Nanobody variants against a FAS1-like dehydratase domain

A tyrosine on one of the target's helices was the landmark of this site, met by side chains from both the framework and CDR3 of the starting nanobody. The target was a FAS1-like dehydratase domain-containing protein, possibly a single domain of it. Every structure here was modelled, and every effect on binding was a computational judgment of that model rather than a measurement.

The target sequence: MPDPSHVGRRYVAPGQLISPERVAAYASAVSGDDPTFPPGSVPPAFAAVYCVQPTLAEMFADPELGIELAGLIHAEQSFEWPVPVRPGDVVDAAAEVTSVEARRGLTFVTVGLEATNQAGETVCRGRTLLLTRSAAR

The starting nanobody: EVQLLESGGGEVQPGGSLRLSCAASGFTVSSYDMHWYRQAPGKQREWVSTIPGPFFTMYAESVKGRFTISRDNAKNTLYLQMSSLRAEDTAVYYCARIDYDDPADSVWGQGTLVTVKP

Structure prediction before any mutation:
Amino acid sequence: MPDPSHVGRRYVAPGQLISPERVAAYASAVSGDDPTFPPGSVPPAFAAVYCVQPTLAEMFADPELGIELAGLIHAEQSFEWPVPVRPGDVVDAAAEVTSVEARRGLTFVTVGLEATNQAGETVCRGRTLLLTRSAAR
Amino acid sequence: EVQLLESGGGEVQPGGSLRLSCAASGFTVSSYDMHWYRQAPGKQREWVSTIPGPFFTMYAESVKGRFTISRDNAKNTLYLQMSSLRAEDTAVYYCARIDYDDPADSVWGQGTLVTVKP
């Protein structure tokens, strides 16, 4: 069960290569043959692969944090991409528990996400608010 | 045979609501990252929303707070609930299963048109 003592816990996924081959094939699949779509661009949803899944999977697997997936609700989410991620980038991603608040049988967990390239620039920043209820027996 | 079929598009006034459906066959939607994209006339295909796992949703900033992606595993169907629609939401909406390891295995629907009258 998350509680305020868990604030500051971090879950990291370092050294993730943004494969030029995967980016080119992904961009082609999304754009088709549209000549106005820039080749080599990395779609924003690719952050699910390099930022969201590898960090939050570790968070949900952390027995000390104790988040239960059953009944978990996503209440609020925001994402931004301050610097474009590019093919060939090596990205370090991290998730951090930034707040835990309990109110009337619900626990509100805020998680900050950040992915940085090899030059230290932020390529993805996210925030998600998760709600969980009391665990069922 | 893997297929996606969108439905639910139509004409709507500004501020109106629509729910798009994407019926999947040949695979289980809950086993994959599922996406909505849209393409307005003369513009690049634009990402709208992604459901990358059983408990996560991602939204483009332009639709955050107005659109909700969801899925119904019993019906093997992906949804996009759209509300507070604006003229700039006019586009053909596509659902997609994108394979990040082998994009040639990605699957797209044929699209459903949403028109928000000015």

Residues were numbered sequentially along each chain, not by an antibody convention. The landmark was target Y26, which formed a helical patch with R22, A29, V30, F46 and V49. The binder's CDR2 covered a second patch, running from target A48 past L56 and F60 to the strand residues H74, Q77 and F79. Each mutant was compared with the parent sequence, meaning the best design up to that point.

1. F55I, in CDR2, was expected to reduce affinity. Binder F55 had rested against target L69, L72 and H74, with a backbone hydrogen bond to H74. The mutant could not be placed reliably, so it was only an inference that isoleucine, shorter and branched near the backbone, lacked the necessary reach.

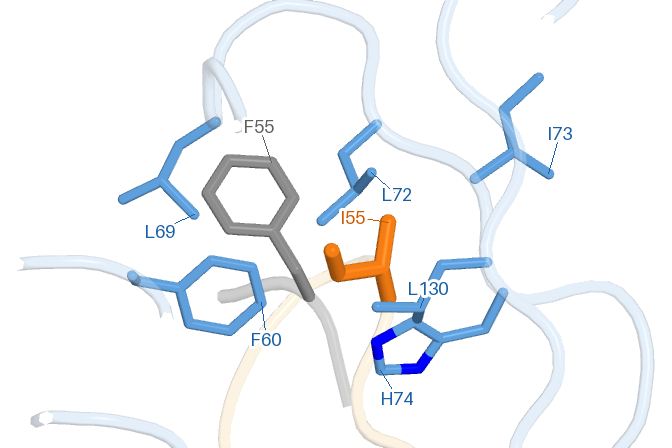
F55I is shown with the mutant laid onto the parent's pose, the old side chain in gray, the new one in orange, and target residues including L69, L72 and H74 in blue. The close-ups each come from a single predicted structure, whose polar contacts are dashed; the description keeps to bonds found in a majority of the models.

2. F55Y+F56Y gave a predicted loss. Like its CDR2 neighbour, binder F56 had occupied largely nonpolar ground, in its case target L56, F60 and H74. Burying a hydroxyl without a partner is costly, which may have mattered here, but no dependable pose emerged and neither substitution could be singled out.

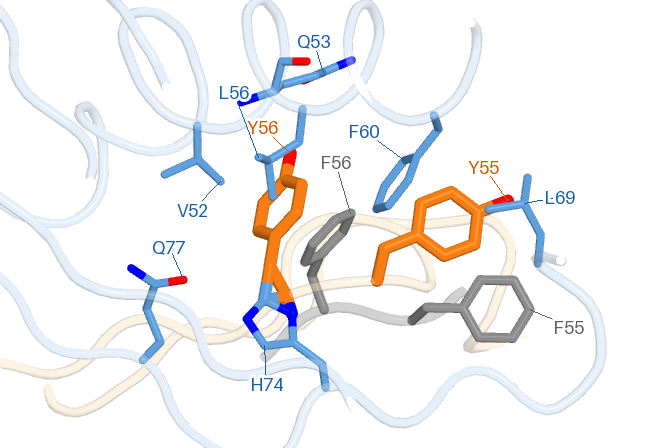
F55Y+F56Y is shown with target L56, F60, L69 and H74.

3. P52A+M58W, also in CDR2, was expected to lower affinity. Binder P52 had touched target A48 and made a backbone hydrogen bond to Q53, while binder M58 lay against A47, A48 and F79. The new arrangement was uncertain. Alanine may have loosened the loop, or tryptophan may have crowded a space that suited flexible methionine.

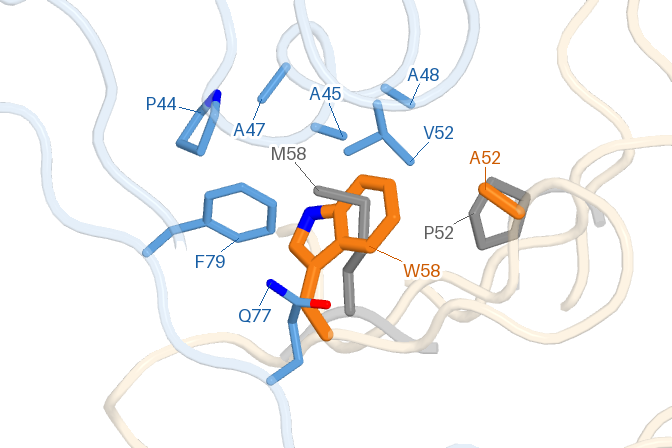
P52A+M58W is shown with target A47, A48, V52 and F79.

4. Y100F, in CDR3, produced a large predicted gain. The tyrosine had contacted target Y26, F46 and V49. Phenylalanine kept those partners, added A45 and A48, and made a backbone hydrogen bond to R22. The two side chains differ only by a hydroxyl, so removing it probably let the ring settle further into a hydrophobic recess. This mutant became the parent sequence.

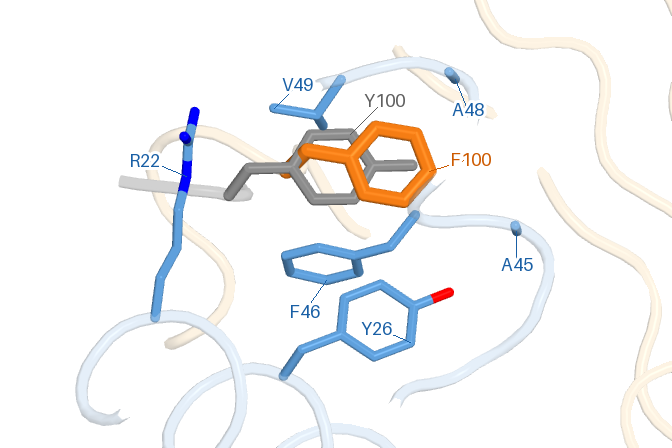
Y100F is shown among target R22, Y26, A45, F46, A48 and V49.

5. S106D was expected to reduce affinity sharply. This CDR3 serine had only grazed target A29, and the mutant had no trustworthy pose, so the contacts did not explain the result. A charge close to a nonpolar surface, or a change in loop shape, were both possible causes.

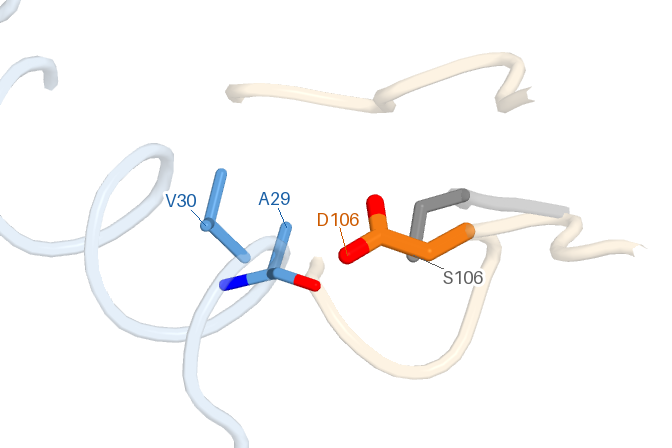
S106D is shown near target A29 and V30, with the mutant laid onto the parent's pose.

6. F56H brought a large predicted loss. In the parent sequence, binder F56 was surrounded by target V52, L56, F60, H74 and T128. Histidine retains a flat ring but is much more polar, and it presumably suited these surroundings poorly, although its own contacts could not be established.

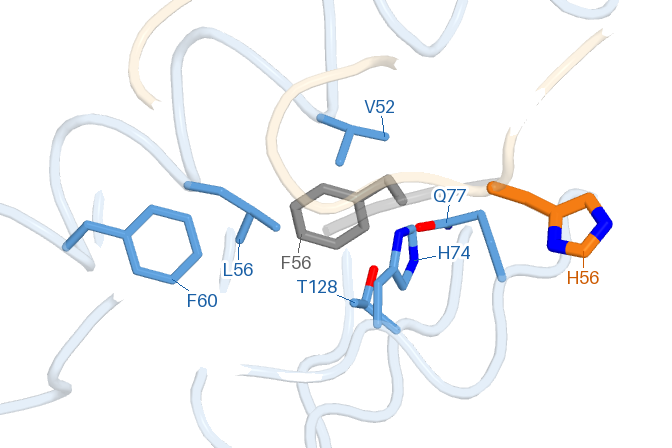
F56H is shown with target V52, L56, F60, H74 and T128.

7. For I98L, in CDR3, the prediction was a steep loss. Binder I98 had leaned on target Y26, and the leucine version yielded no convincing complex. Since the two side chains are isomers of similar hydrophobicity, the position of the branch probably mattered, either for meeting Y26 or for supporting the loop.

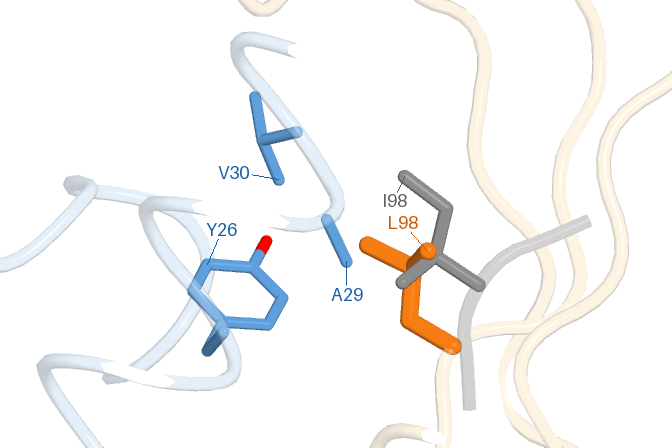
I98L is shown beside target Y26, A29 and V30.

8. P52F+Y59V, both in CDR2, was expected to enhance affinity. Binder P52 had reached only target A48, whereas phenylalanine extended to V52 and Q53. Position 59 merely brushed target W81 before and after. Elsewhere, binder F55 picked up target A75 and L130 but lost its backbone hydrogen bond to H74, and binder E61 met target E80. Fuller packing at 52 was a plausible cause, though neither substitution was tested alone. Both were carried into the parent sequence.

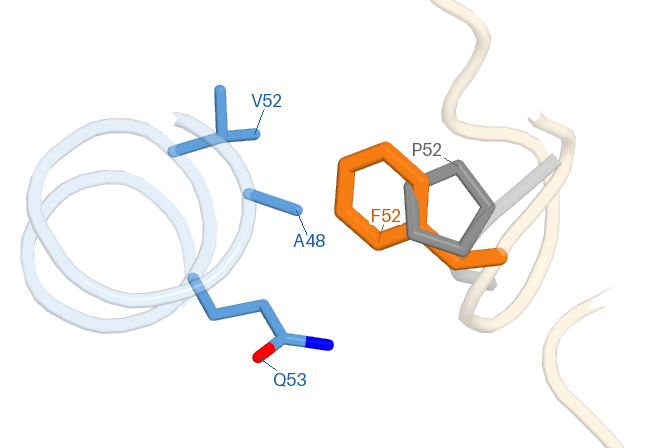
P52F is shown against target A48, V52 and Q53.

9. F52I+D101P led to a large predicted loss. Isoleucine kept target A48 but gave up V52 and Q53. In CDR3, binder D101 had formed a salt bridge with target R22, which the uncharged proline scarcely reached. Packing and a charge pair disappeared together, so their shares of the loss could not be separated.

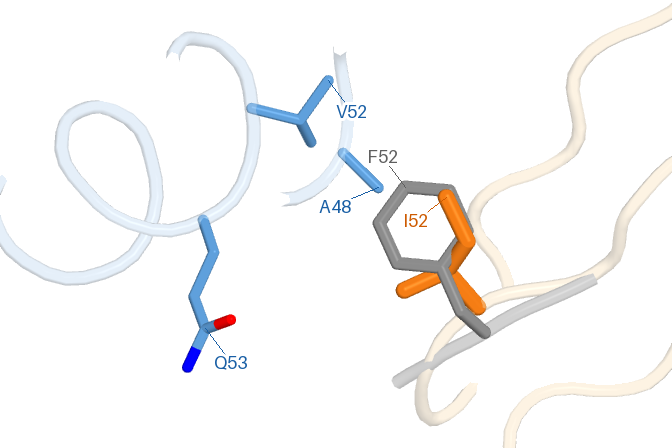
F52I is shown with target A48, V52 and Q53.

10. F55K left predicted affinity essentially unchanged. Binder F55 had been nestled among target F60, L69, L72, A75 and L130. Lysine instead lay against H74 and made a backbone hydrogen bond to Q77, while binder F56 also gained contact with H74. Lysine's long hydrocarbon stem and this rearrangement may have compensated for the ring. The parent sequence kept F55.

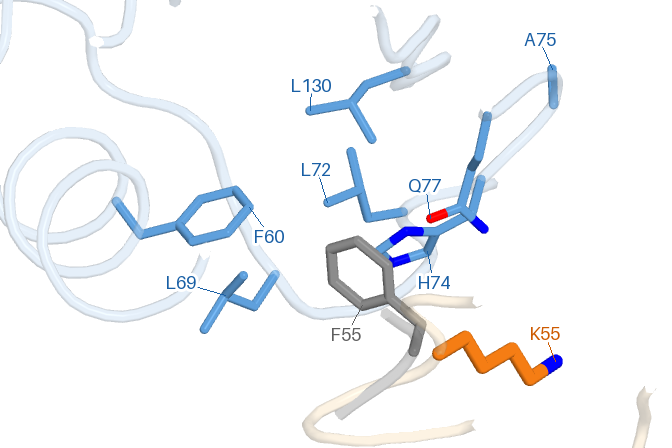
F55K is shown with target F60, L69, L72, H74 and Q77.

11. F52G was expected to reduce affinity. The phenylalanine had covered target A48, V52 and Q53, while glycine held no lasting contact. Binder F56 took up A48 and Q53, but binder F55 lost target L72, A75 and L130. This single substitution suggested that the ring at 52 both supplied packing and helped position the rest of CDR2.

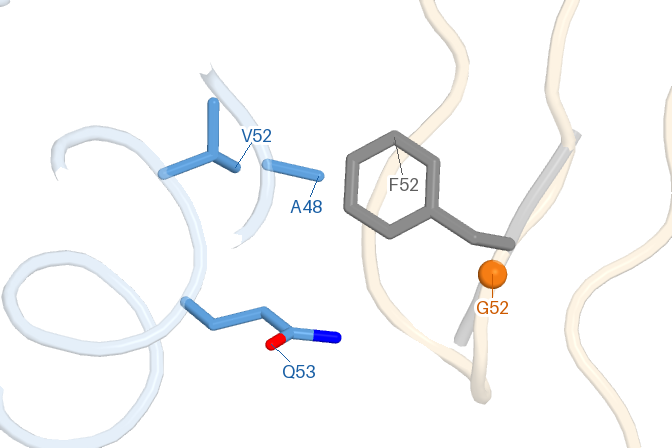
F52G is shown beside target A48, V52 and Q53.

12. F52Y+F100Y resulted in a heavy predicted loss. Each substitution added a hydroxyl to a binder ring in mostly nonpolar surroundings, F52 against target A48 and V52, and F100 among Y26, F46 and V49. The complex could not be modelled with confidence. Reversing Y100F probably contributed, which left the effect of tyrosine at 52 unresolved.

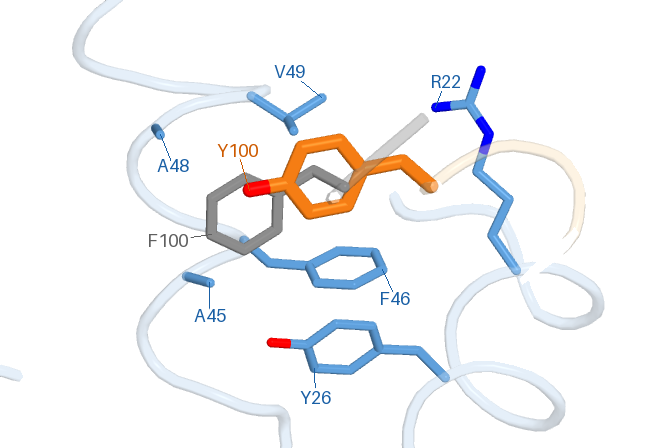
F100Y is shown among target Y26, A45, F46, A48 and V49.

13. F55V+F100Y was expected to reduce affinity greatly. Of the target residues around binder F55, valine retained only A75. Tyrosine at 100 still touched target Y26 and F46 but lost A45, A48, V49 and the backbone hydrogen bond to R22. That fitted the idea of a hydroxyl hindering the ring's fit, although both patches lost contacts and either could have contributed.

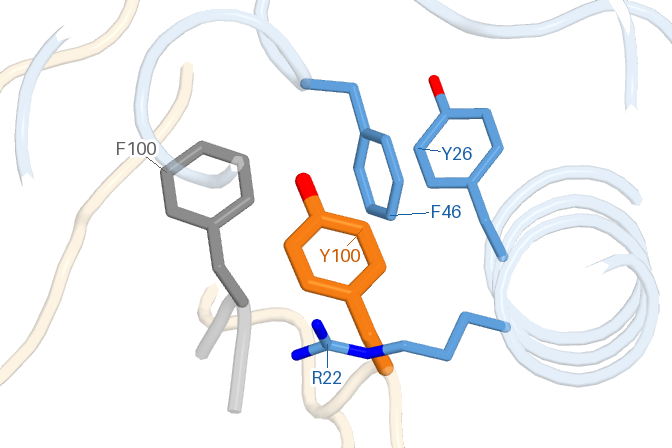
F100Y is shown with target R22, Y26 and F46, with the old binder laid onto the new pose.

14. F55Y on its own gave a predicted loss. Tyrosine left the hydrophobic cluster around target F60, L69 and L72 for contact with H74 and a backbone hydrogen bond to Q77. Lysine had made the same exchange with no predicted penalty, so the contacts did not account for the difference. Perhaps a flexible chain adapted more easily than a rigid ring with a polar tip.

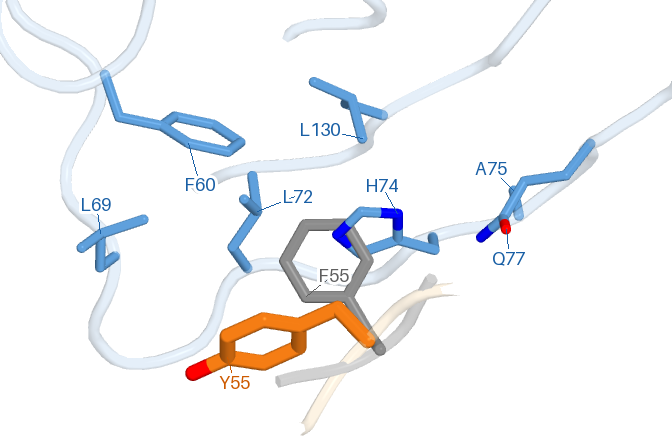
F55Y is shown with target F60, L69, L72, H74 and Q77.

15. With F55G, the predicted loss was large. All the side-chain packing at that position vanished, and glycine made only a backbone hydrogen bond to target H74. Binder F52 also lost target Q53, and binder F56 lost target V52. Removing the side chain and freeing the backbone probably unsettled the neighbouring residues as well.

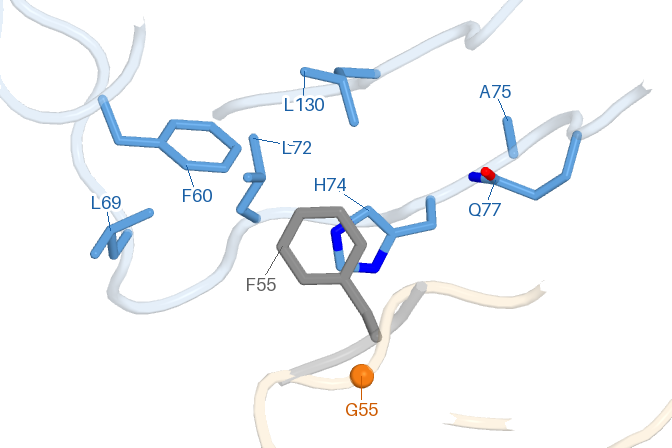
F55G is shown with target F60, L69, L72, H74 and L130.

16. F56P was expected to enhance affinity. Phenylalanine had contacted target V52, L56 and F60, whereas proline kept L56 and met the strand residues H74, Q77, F79 and T128. CDR2 rearranged around it. Binder P54 gained target F60 and a backbone hydrogen bond to H74, while binder F55 left L69 and L72 and turned toward V52. Proline is nonpolar, unlike the histidine tried earlier, and its restricted backbone may have favoured a loop shape that fitted both helix and strands. The substitution joined the parent sequence.

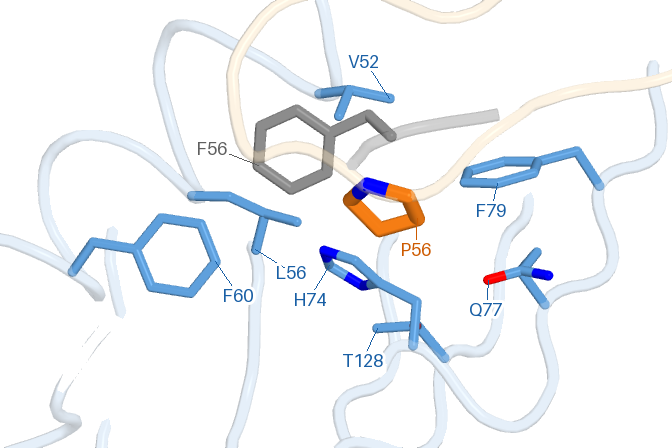
F56P is shown with target L56, H74, Q77, F79 and T128.

17. F55V carried a large predicted loss. In the rearranged loop, binder F55 had stretched along target V52, Q53, L56, A57 and F60. No reliable placement was found for the mutant, but valine was probably too short to cover that helical face. As with isoleucine earlier, hydrophobicity alone did not seem sufficient.

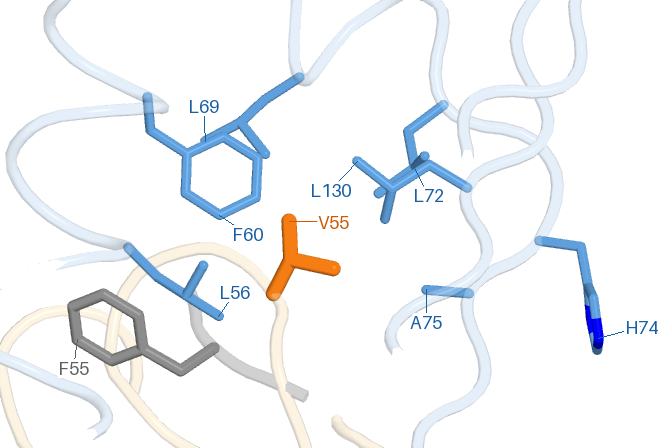
F55V is shown with target L56, F60, L69 and H74.

18. P54L+M58W was expected to reduce affinity severely. Binder P54 had contacted target F60 and L69 and hydrogen-bonded through its backbone to H74, while binder M58 sat against A45, A48 and F79. The mutant's binding geometry remained unclear. Leucine may have relaxed the turn, or tryptophan may have been too bulky. Both mutants containing M58W lost predicted affinity, but it was never tested alone.

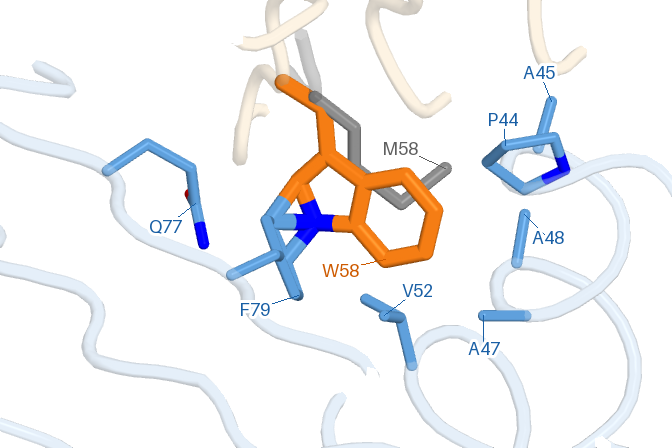
M58W is shown with target A45, A47, A48 and F79.

The best design overall was mutant 16, which carried P52F+F56P+Y59V+Y100F. It showed a large predicted gain over the starting nanobody, and its interface was modelled with confidence.

Its sequence: EVQLLESGGGEVQPGGSLRLSCAASGFTVSSYDMHWYRQAPGKQREWVSTIFGPFPTMVAESVKGRFTISRDNAKNTLYLQMSSLRAEDTAVYYCARIDFDDPADSVWGQGTLVTVKP

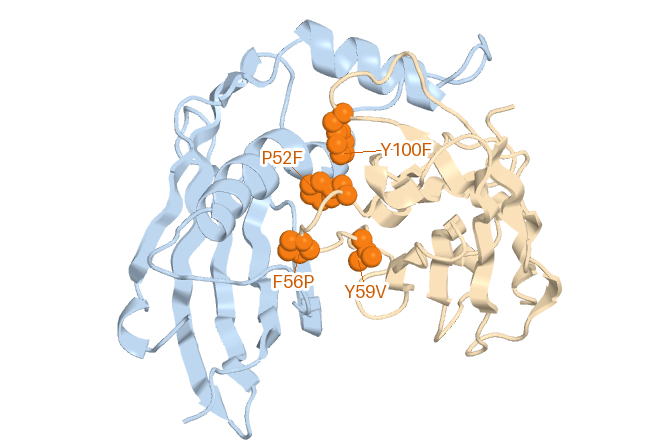
The final complex is shown with the target in pale blue, the binder in pale orange, and the side chains of P52F+F56P+Y59V+Y100F as orange spheres.

So what did this target want from a binder? Around target Y26, the predictions favoured closely fitted nonpolar side chains in CDR3, with phenylalanine at 100 and isoleucine at 98. Binder D101 paired with target R22 beside them, though its contribution was never isolated. The framework also took part, with Y37 hydrogen-bonding to target Y26, R45 and W108 meeting V30, and W47 lying against P44, A45 and W81, but none of these was varied.

In CDR2, the predictions favoured phenylalanines at 52 and 55 against the target helix and proline at 56 against the strands, with P54 and M58 retained on either side. Lysine was tolerated at 55, but it was tested only before P56 reshaped the loop.

The predictions argued against a hydroxyl on the ring at 55 or 100, glycine at 52 or 55, valine or isoleucine at 55, histidine at 56, leucine at 98 and aspartate at 106, with weaker evidence against tryptophan at 58. Overall, they favoured hydrophobic side chains of the particular shape each position could hold, and even a moved methyl group or an added hydroxyl could cost predicted affinity.